Researcher: The target is the LPS-assembly lipoprotein LptE from Cardiobacterium.

Target sequence: MKRRLLLATLPFALAACGFHLKGAQQANHVHSIHLELPSGNDELADAIRATLRQQDIAESAEAAVRVTISDIDHQRVRTTTGSTGDTQEIELFDSFRATISENGETRGSQTFTARSNVLYRSNAYLGSRAEEAEAHQQLARDNAGKLIRYLNATIR

Starting minibinder: SNRERYSWREDYKALQYMVPFMRQVLERNPDITLEELENAVRRKAKDYPDELIDMALQGAKQVYREFRARRAAQ

Modeller: All structures and binding outcomes here are computed, not measured.

Researcher: The first trial gives the binder tyrosine in place of both Trp8 and Asp11, and glutamate in place of Gln62. On the target, Trp8 rests against Glu43, His74, Ala133 and His136, Asp11 pairs with Arg129, and Gln62 hydrogen-bonds to the backbone of Tyr125 and Leu126.

Modeller: Predicted affinity falls, and no reliable bound structure emerges. A smaller ring and a lost salt bridge could each contribute.

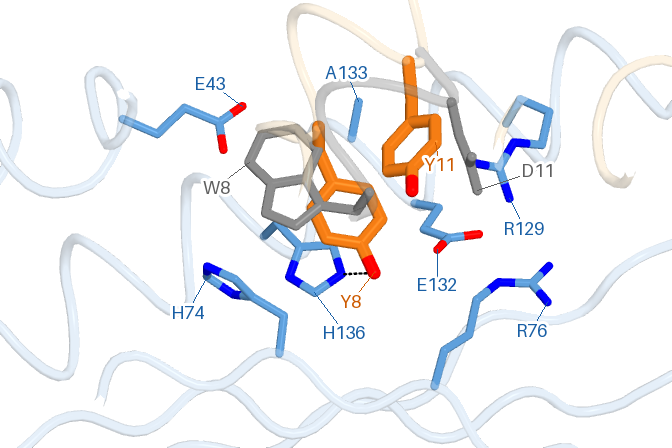
Tyrosines in place of binder Trp8 and Asp11 near target His74, Arg129 and His136, with old side chains gray, new ones orange and target residues blue. Here and below, any dashes link polar atoms that lie close in one sampled model; a bond that most other predictions lack is treated as absent in the text.

Researcher: In the binder's N-terminal loop, what about glutamate in place of Asn2, proline in place of Arg3 and tyrosine in place of Glu4? Asn2 grazes target Arg76 and Val77, Arg3 contacts Gln75 and Phe93, and Glu4 bonds to Arg76 backbone to backbone.

Modeller: Predicted binding is weaker, with the placement uncertain. Proline may distort the backbone lying along the target's strand.

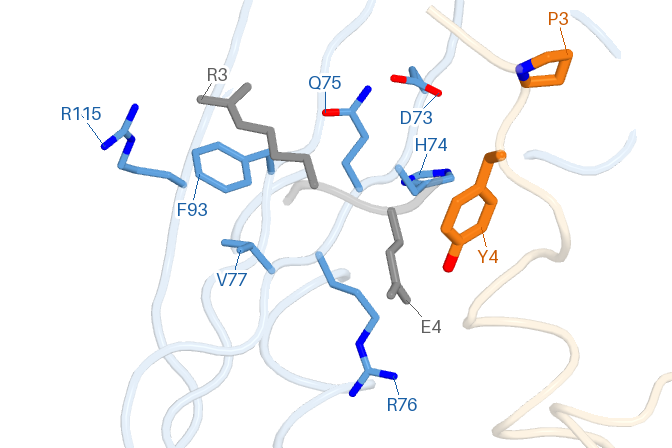
Proline in place of Arg3 and tyrosine in place of Glu4, overlaid on the parent's pose by target Gln75 and Arg76.

Researcher: Next come asparagine in place of Ser7, lysine in place of Arg23 and alanine in place of Gly59. Only Gly59, in helix 3, reaches the target, brushing Tyr125 and Leu126.

Modeller: Predicted affinity rises, and this becomes the parent sequence for further mutations. Ala59 nestles against both residues, while binder Arg9 gains hydrogen bonds to target Asn41 and His74. The added methyl plausibly fills a hydrophobic gap and steadies the helix, though it isn't tested alone.

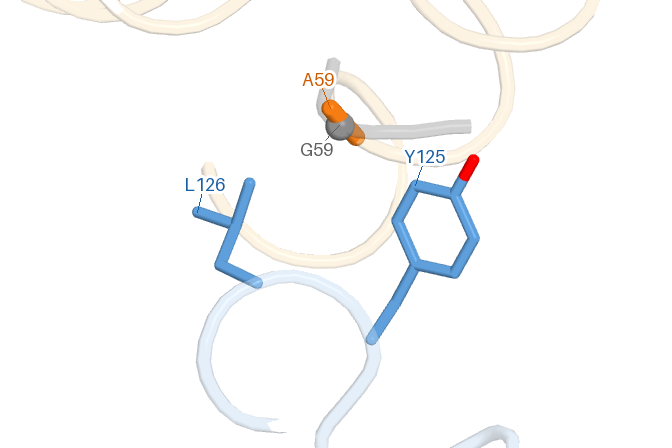
Alanine in place of Gly59 beside target Tyr125 and Leu126.

Researcher: Consider leucine in place of both Arg3 and Val19, and phenylalanine in place of Arg5. Arg3 meets target Gln75 and Phe93, Arg5 pairs with Asp73, and Val19, in helix 1, touches Leu126.

Modeller: Predicted binding is much weaker, without a dependable pose. Phenylalanine offers Asp73 no polar partner, which may be part of the cost.

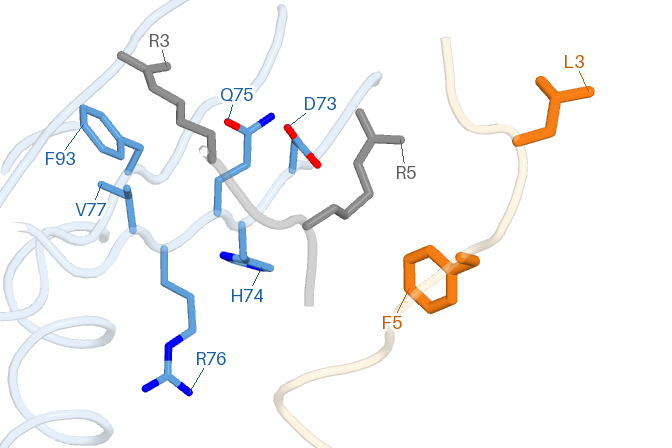
Leucine in place of Arg3 and phenylalanine in place of Arg5, overlaid on the parent's pose by target Asp73 and Gln75.

Researcher: And valine in place of Arg3, histidine in place of Arg5 and alanine in place of Arg9? Arg9, in helix 1, forms a salt bridge with target Glu43 and hydrogen bonds with Gly40, Asn41 and His74.

Modeller: Predicted binding is stronger, so all three are kept. Val3 lies against target Gln75 and Val77, His5 hydrogen-bonds to Asp73, and Ala9 hardly reaches Glu43. Binder Glu4 gains a salt bridge to target Arg76, and Trp8 reaches Gln137. Shorter side chains may let this segment settle more snugly.

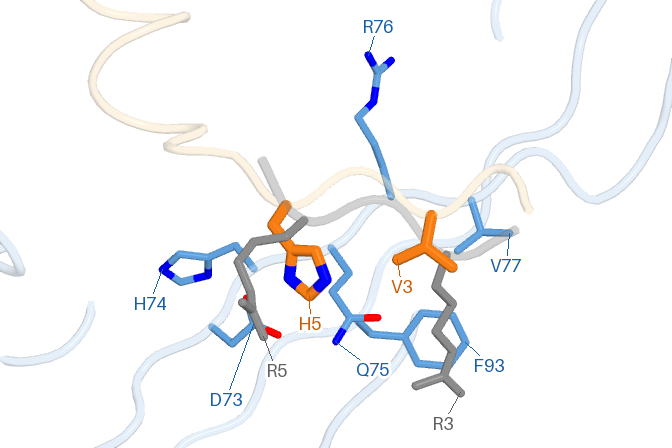
Valine in place of Arg3 and histidine in place of Arg5 near target Asp73, Gln75 and Val77.

Researcher: Helix 1 now takes glutamine in place of Ala9, arginine in place of Asp11 and alanine in place of Leu15. Ala9 skims target Glu43, while Asp11 and Leu15 engage Arg129.

Modeller: Predicted affinity falls sharply, and the binder can't be placed reliably. Arginine probably turns attraction to Arg129 into repulsion, while alanine removes packing.

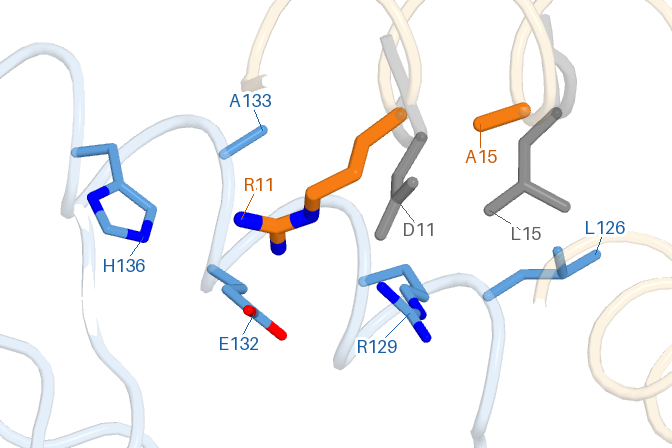
Arginine in place of Asp11 and alanine in place of Leu15, overlaid on the parent's pose by target Arg129.

Researcher: What about serine in place of Trp8, histidine in place of Lys13, and isoleucine in place of both Gln58 and Arg65? Trp8 spans target His74 and His136, Lys13 grazes Glu43, Gln58 contacts Tyr125, and Arg65 bonds to Asn123's backbone.

Modeller: The predicted loss of affinity is large, and the pose is unresolved. Serine can't cover the surface tryptophan does, a likely contributor.

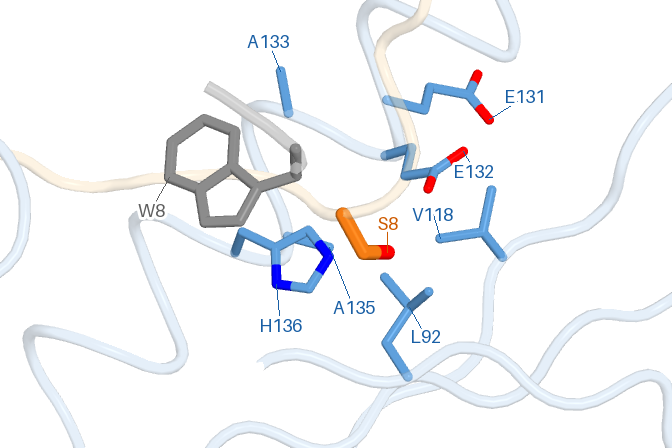
Serine in place of Trp8, overlaid on the parent's pose by target Ala133 and His136.

Researcher: This trial has arginine in place of Val3, glycine in place of Pro20, glutamate in place of Lys44 and glutamine in place of Arg68. Only Val3 holds the target, at Gln75 and Val77.

Modeller: Predicted binding is weaker. Arg3 keeps those partners, hydrogen-bonds to Gln75 and reaches Phe93, but binder Glu4 loses its packing against target Arg76. The contacts don't clearly explain the drop.

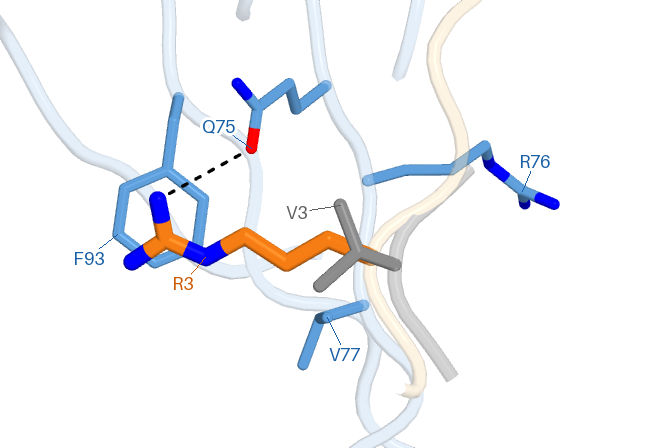
Arginine in place of Val3 near target Gln75, Val77 and Phe93.

Researcher: Now take arginine in place of Tyr6, alanine in place of Trp8, threonine in place of Leu15 and tyrosine in place of Gln62. Tyr6, in the loop, pairs with target His74's backbone and hydrogen-bonds to Glu132 and His136. The others meet His136, Arg129 and Leu126, respectively.

Modeller: Predicted affinity falls steeply, leaving no trustworthy complex. Removing both rings likely empties the space between the target's strand and helix.

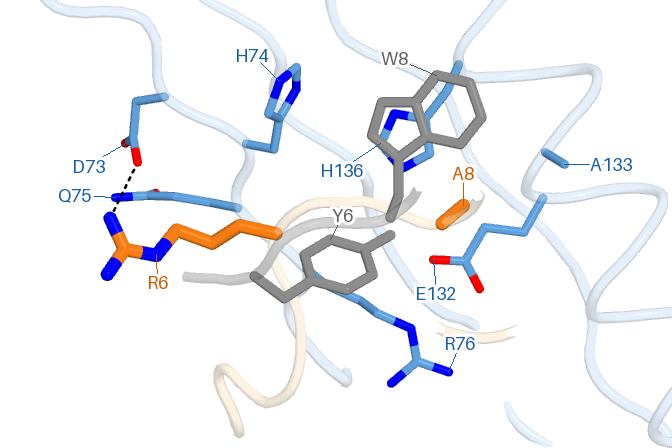
Arginine in place of Tyr6 and alanine in place of Trp8 near target His74, Glu132 and His136.

Researcher: How about glutamate in place of both Arg28 and Gln62, aspartate in place of Asn39 and asparagine in place of Glu51? Only Gln62, in helix 3, contacts the target, from Ala124 to Leu126.

Modeller: Predicted affinity rises, making this the parent sequence. Glu62 keeps the backbone hydrogen bonds and adds packing against Tyr125. A carboxylate may suit the exposed amides at the start of that target helix. However, Glu62 also appears in the first trial, and the distant mutations could matter.

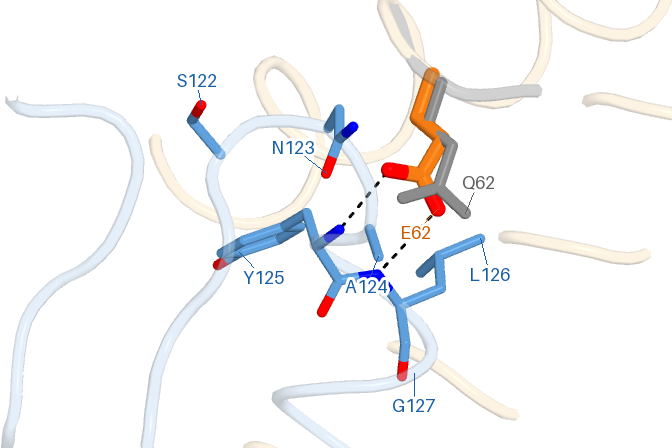
Glutamate in place of Gln62 beside target Ala124, Tyr125 and Leu126.

Researcher: Suppose we put arginine in place of Val3, His5, Ala9 and Lys23. The first three touch target Val77, Asp73 and, faintly, Glu43, respectively; Lys23 has no steady partner.

Modeller: Predicted binding is weaker, although Arg5 forms a salt bridge with target Asp73, and Arg9 with Asp42 and Glu43. Binder Trp8 loses target Gln137, Tyr12 loses Arg129, and Lys13 loses a salt bridge to Glu43. The long side chains may shift helix 1.

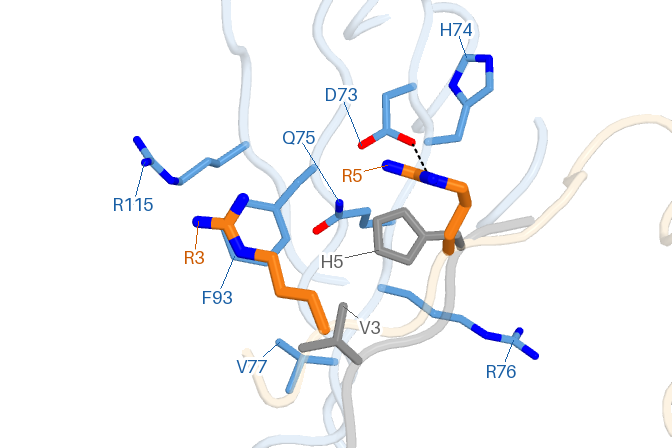
Arginines in place of Val3 and His5 near target Asp73, Gln75 and Phe93.

Researcher: Next are phenylalanine in place of Tyr6, tyrosine in place of Trp8 and glycine in place of Ala59. The rings share target His74 and His136, and Ala59 sits against Tyr125 and Leu126.

Modeller: Predicted affinity falls a long way, with no clear pose. Even conservative swaps remove potentially useful features: a hydrogen-bonding hydroxyl, ring area and a methyl.

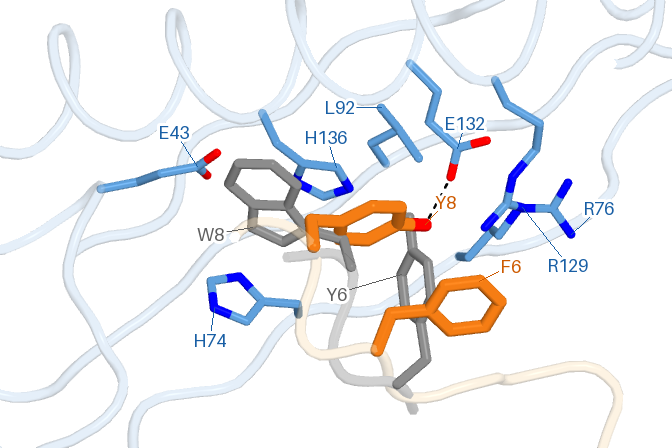
Phenylalanine in place of Tyr6 and tyrosine in place of Trp8 near target His74, Glu132 and His136.

Researcher: And methionine in place of Glu4, tyrosine in place of Trp8 and phenylalanine in place of Arg65? These residues engage target Arg76, the patch around His136, and Asn123, respectively.

Modeller: Predicted binding is far weaker. Met4 keeps the backbone bond to Arg76 but loses the salt bridge. Tyr8 retains target His74 and His136 but not Glu43, Ala133 or Gln137, and Phe65 has no steady contact. Binder Asp11 and Lys13 lose their salt bridges too. Tyrosine seems too small for this site.

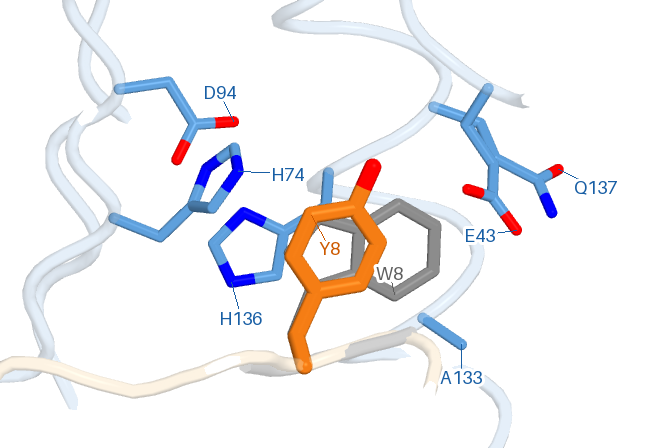
Tyrosine in place of Trp8 near target His74, Ala133, His136 and Gln137.

Researcher: What follows from valine in place of Asn2, glutamine in place of His5 and histidine in place of Trp8? Asn2 hydrogen-bonds to target Arg78's backbone, His5 to Asp73, and Trp8 lies against His136 and its neighbours.

Modeller: Predicted affinity falls heavily, and the placement is doubtful. Histidine is smaller and more polar than tryptophan, so it probably fills the site poorly.

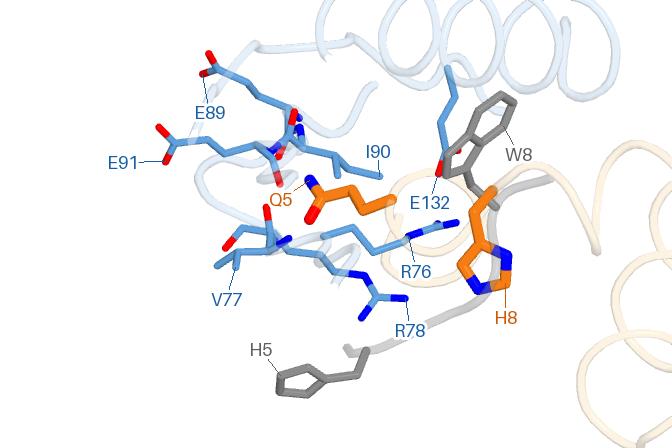
Histidine in place of Trp8 and glutamine in place of His5, overlaid on the parent's pose, with target Arg76, Arg78 and Glu132.

Researcher: Here we have lysine in place of Glu4, valine in place of Ala59 and asparagine in place of Val63. Glu4 pairs with target Arg76, Ala59 contacts Tyr125 and Leu126, and Val63 skims Leu126.

Modeller: Predicted binding is much weaker, with no convincing arrangement. Lysine may repel Arg76, and valine may overfill the space that suits alanine.

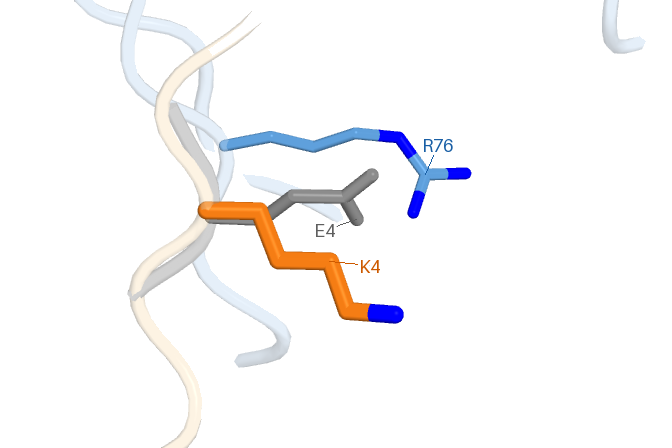
Lysine in place of Glu4 beside target Arg76.

Researcher: Consider arginine in place of His5, tryptophan in place of both Tyr6 and Gln58, and tyrosine in place of Trp8. His5 meets target Asp73, Gln58 meets Tyr125, and both rings contact His74 and His136.

Modeller: A large fall in predicted affinity comes with an uncertain pose. The two rings may not be interchangeable, though the other mutations cloud that inference.

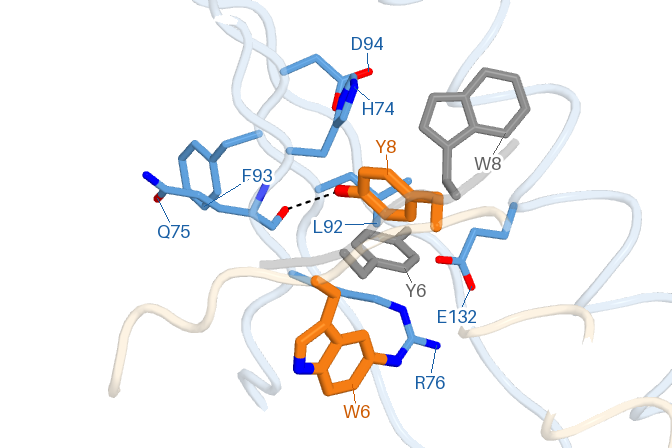
Tryptophan in place of Tyr6 and tyrosine in place of Trp8 near target His74, Arg76 and Glu132.

Researcher: What about aspartate in place of Glu4, phenylalanine in place of Tyr6, and leucine in place of both Trp8 and Val63? Glu4 holds target Arg76, Tyr6 bonds to Glu132 and His136, Trp8 adjoins His136, and Val63 brushes Leu126.

Modeller: Predicted binding is far weaker, and no pose is well supported. Losing the hydroxyl and the broad ring could outweigh keeping the negative charge.

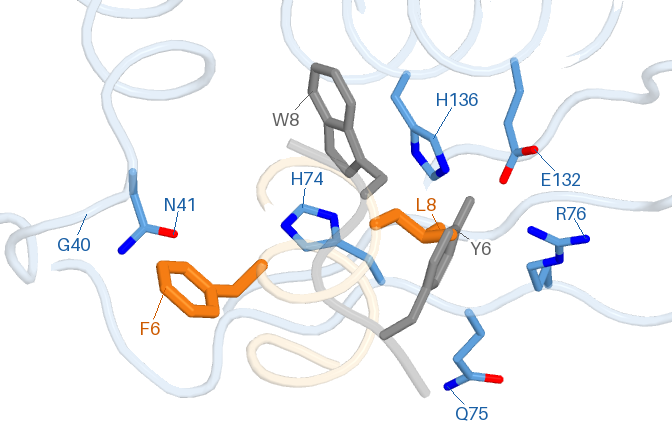
Phenylalanine in place of Tyr6 and leucine in place of Trp8, overlaid on the parent's pose by target His74, Glu132 and His136.

Researcher: Now take arginine in place of Glu4, phenylalanine in place of Gln58 and leucine in place of Val63, which touch target Arg76, Tyr125 and, lightly, Leu126, respectively.

Modeller: Predicted affinity falls sharply, with the binder's position unsettled. Like charges would face each other at Arg76, and extra bulk on helix 3 may crowd the target.

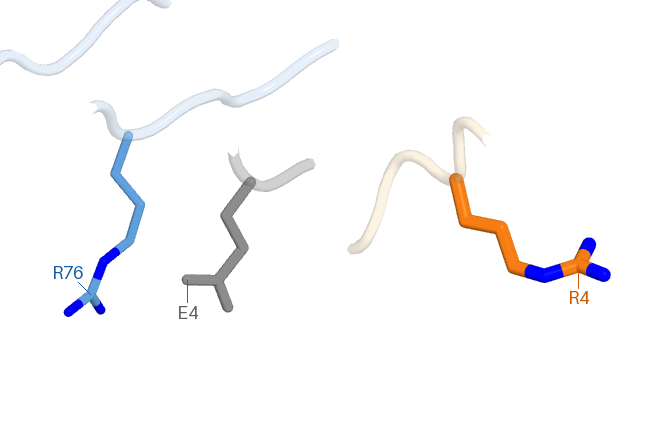
Arginine in place of Glu4 beside target Arg76.

Researcher: And lysine in place of Ala9, methionine in place of Gln16 and glutamine in place of Glu62? Ala9 grazes target Glu43, Gln16 has no steady partner, and Glu62 contacts Ala124 through Leu126.

Modeller: Predicted binding is weaker. Lys9 bonds to target Gly40's backbone and pairs with Glu43, but binder Lys13 loses that partner. Gln62 keeps its hydrogen bonds without packing against Tyr125, while binder Trp8 and Arg65 lose target Gln137 and Asn123. The new salt bridge may merely displace an existing one.

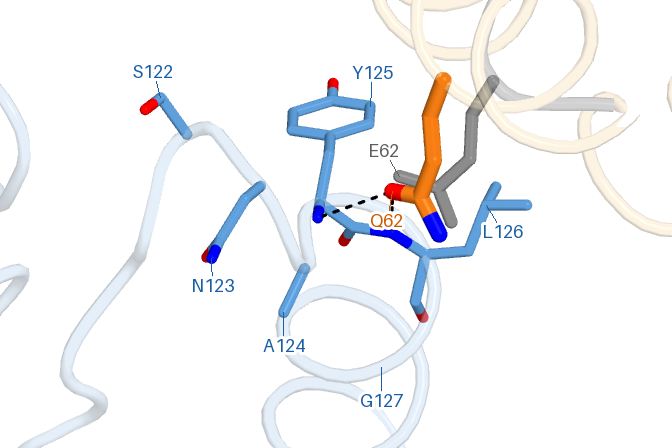
Glutamine in place of Glu62 near target Asn123, Tyr125 and Leu126.

Researcher: Which design is best overall?

Modeller: The tenth trial's, which also carries the mutations from the third and fifth. Its interface is modelled confidently, and its predicted binding is much stronger than the starting design's.

Final sequence: SNVEHYNWAEDYKALQYMVPFMKQVLEENPDITLEELEDAVRRKAKDYPDNLIDMALQAAKEVYREFRARRAAQ

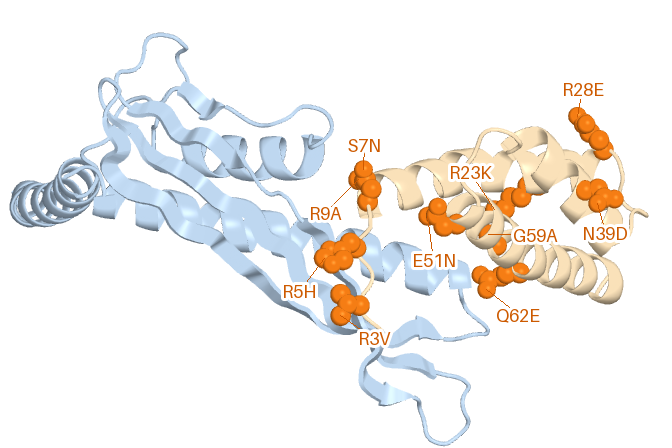
The final complex, with the target pale blue, the binder pale orange and side chains that differ from the start as orange spheres.

Researcher: What does this target want from a binder?

Modeller: The predictions favor Tyr6 and Trp8 between the target's His74 strand and His136 helix, supplying a hydroxyl and a broad ring. Along that strand, they favor backbone pairing, compact Val3, a hydrogen-bonding His5, and Glu4 opposite target Arg76. Binder Asp11 and Lys13 complement target Arg129 and Glu43, with position 9 kept small.

The target's Tyr125 and Leu126 patch suits hydrophobic packing from binder Leu15, Val19, Met55 and small Ala59, with Gln58 alongside and Glu62 and Arg65 bonding to nearby backbone.

The predictions argue against replacing either ring, facing the target's arginines with positive charges, enlarging positions 58 and 59, or adding salt bridges at the expense of existing contacts. Because the mutations come in groups, each preference remains an inference.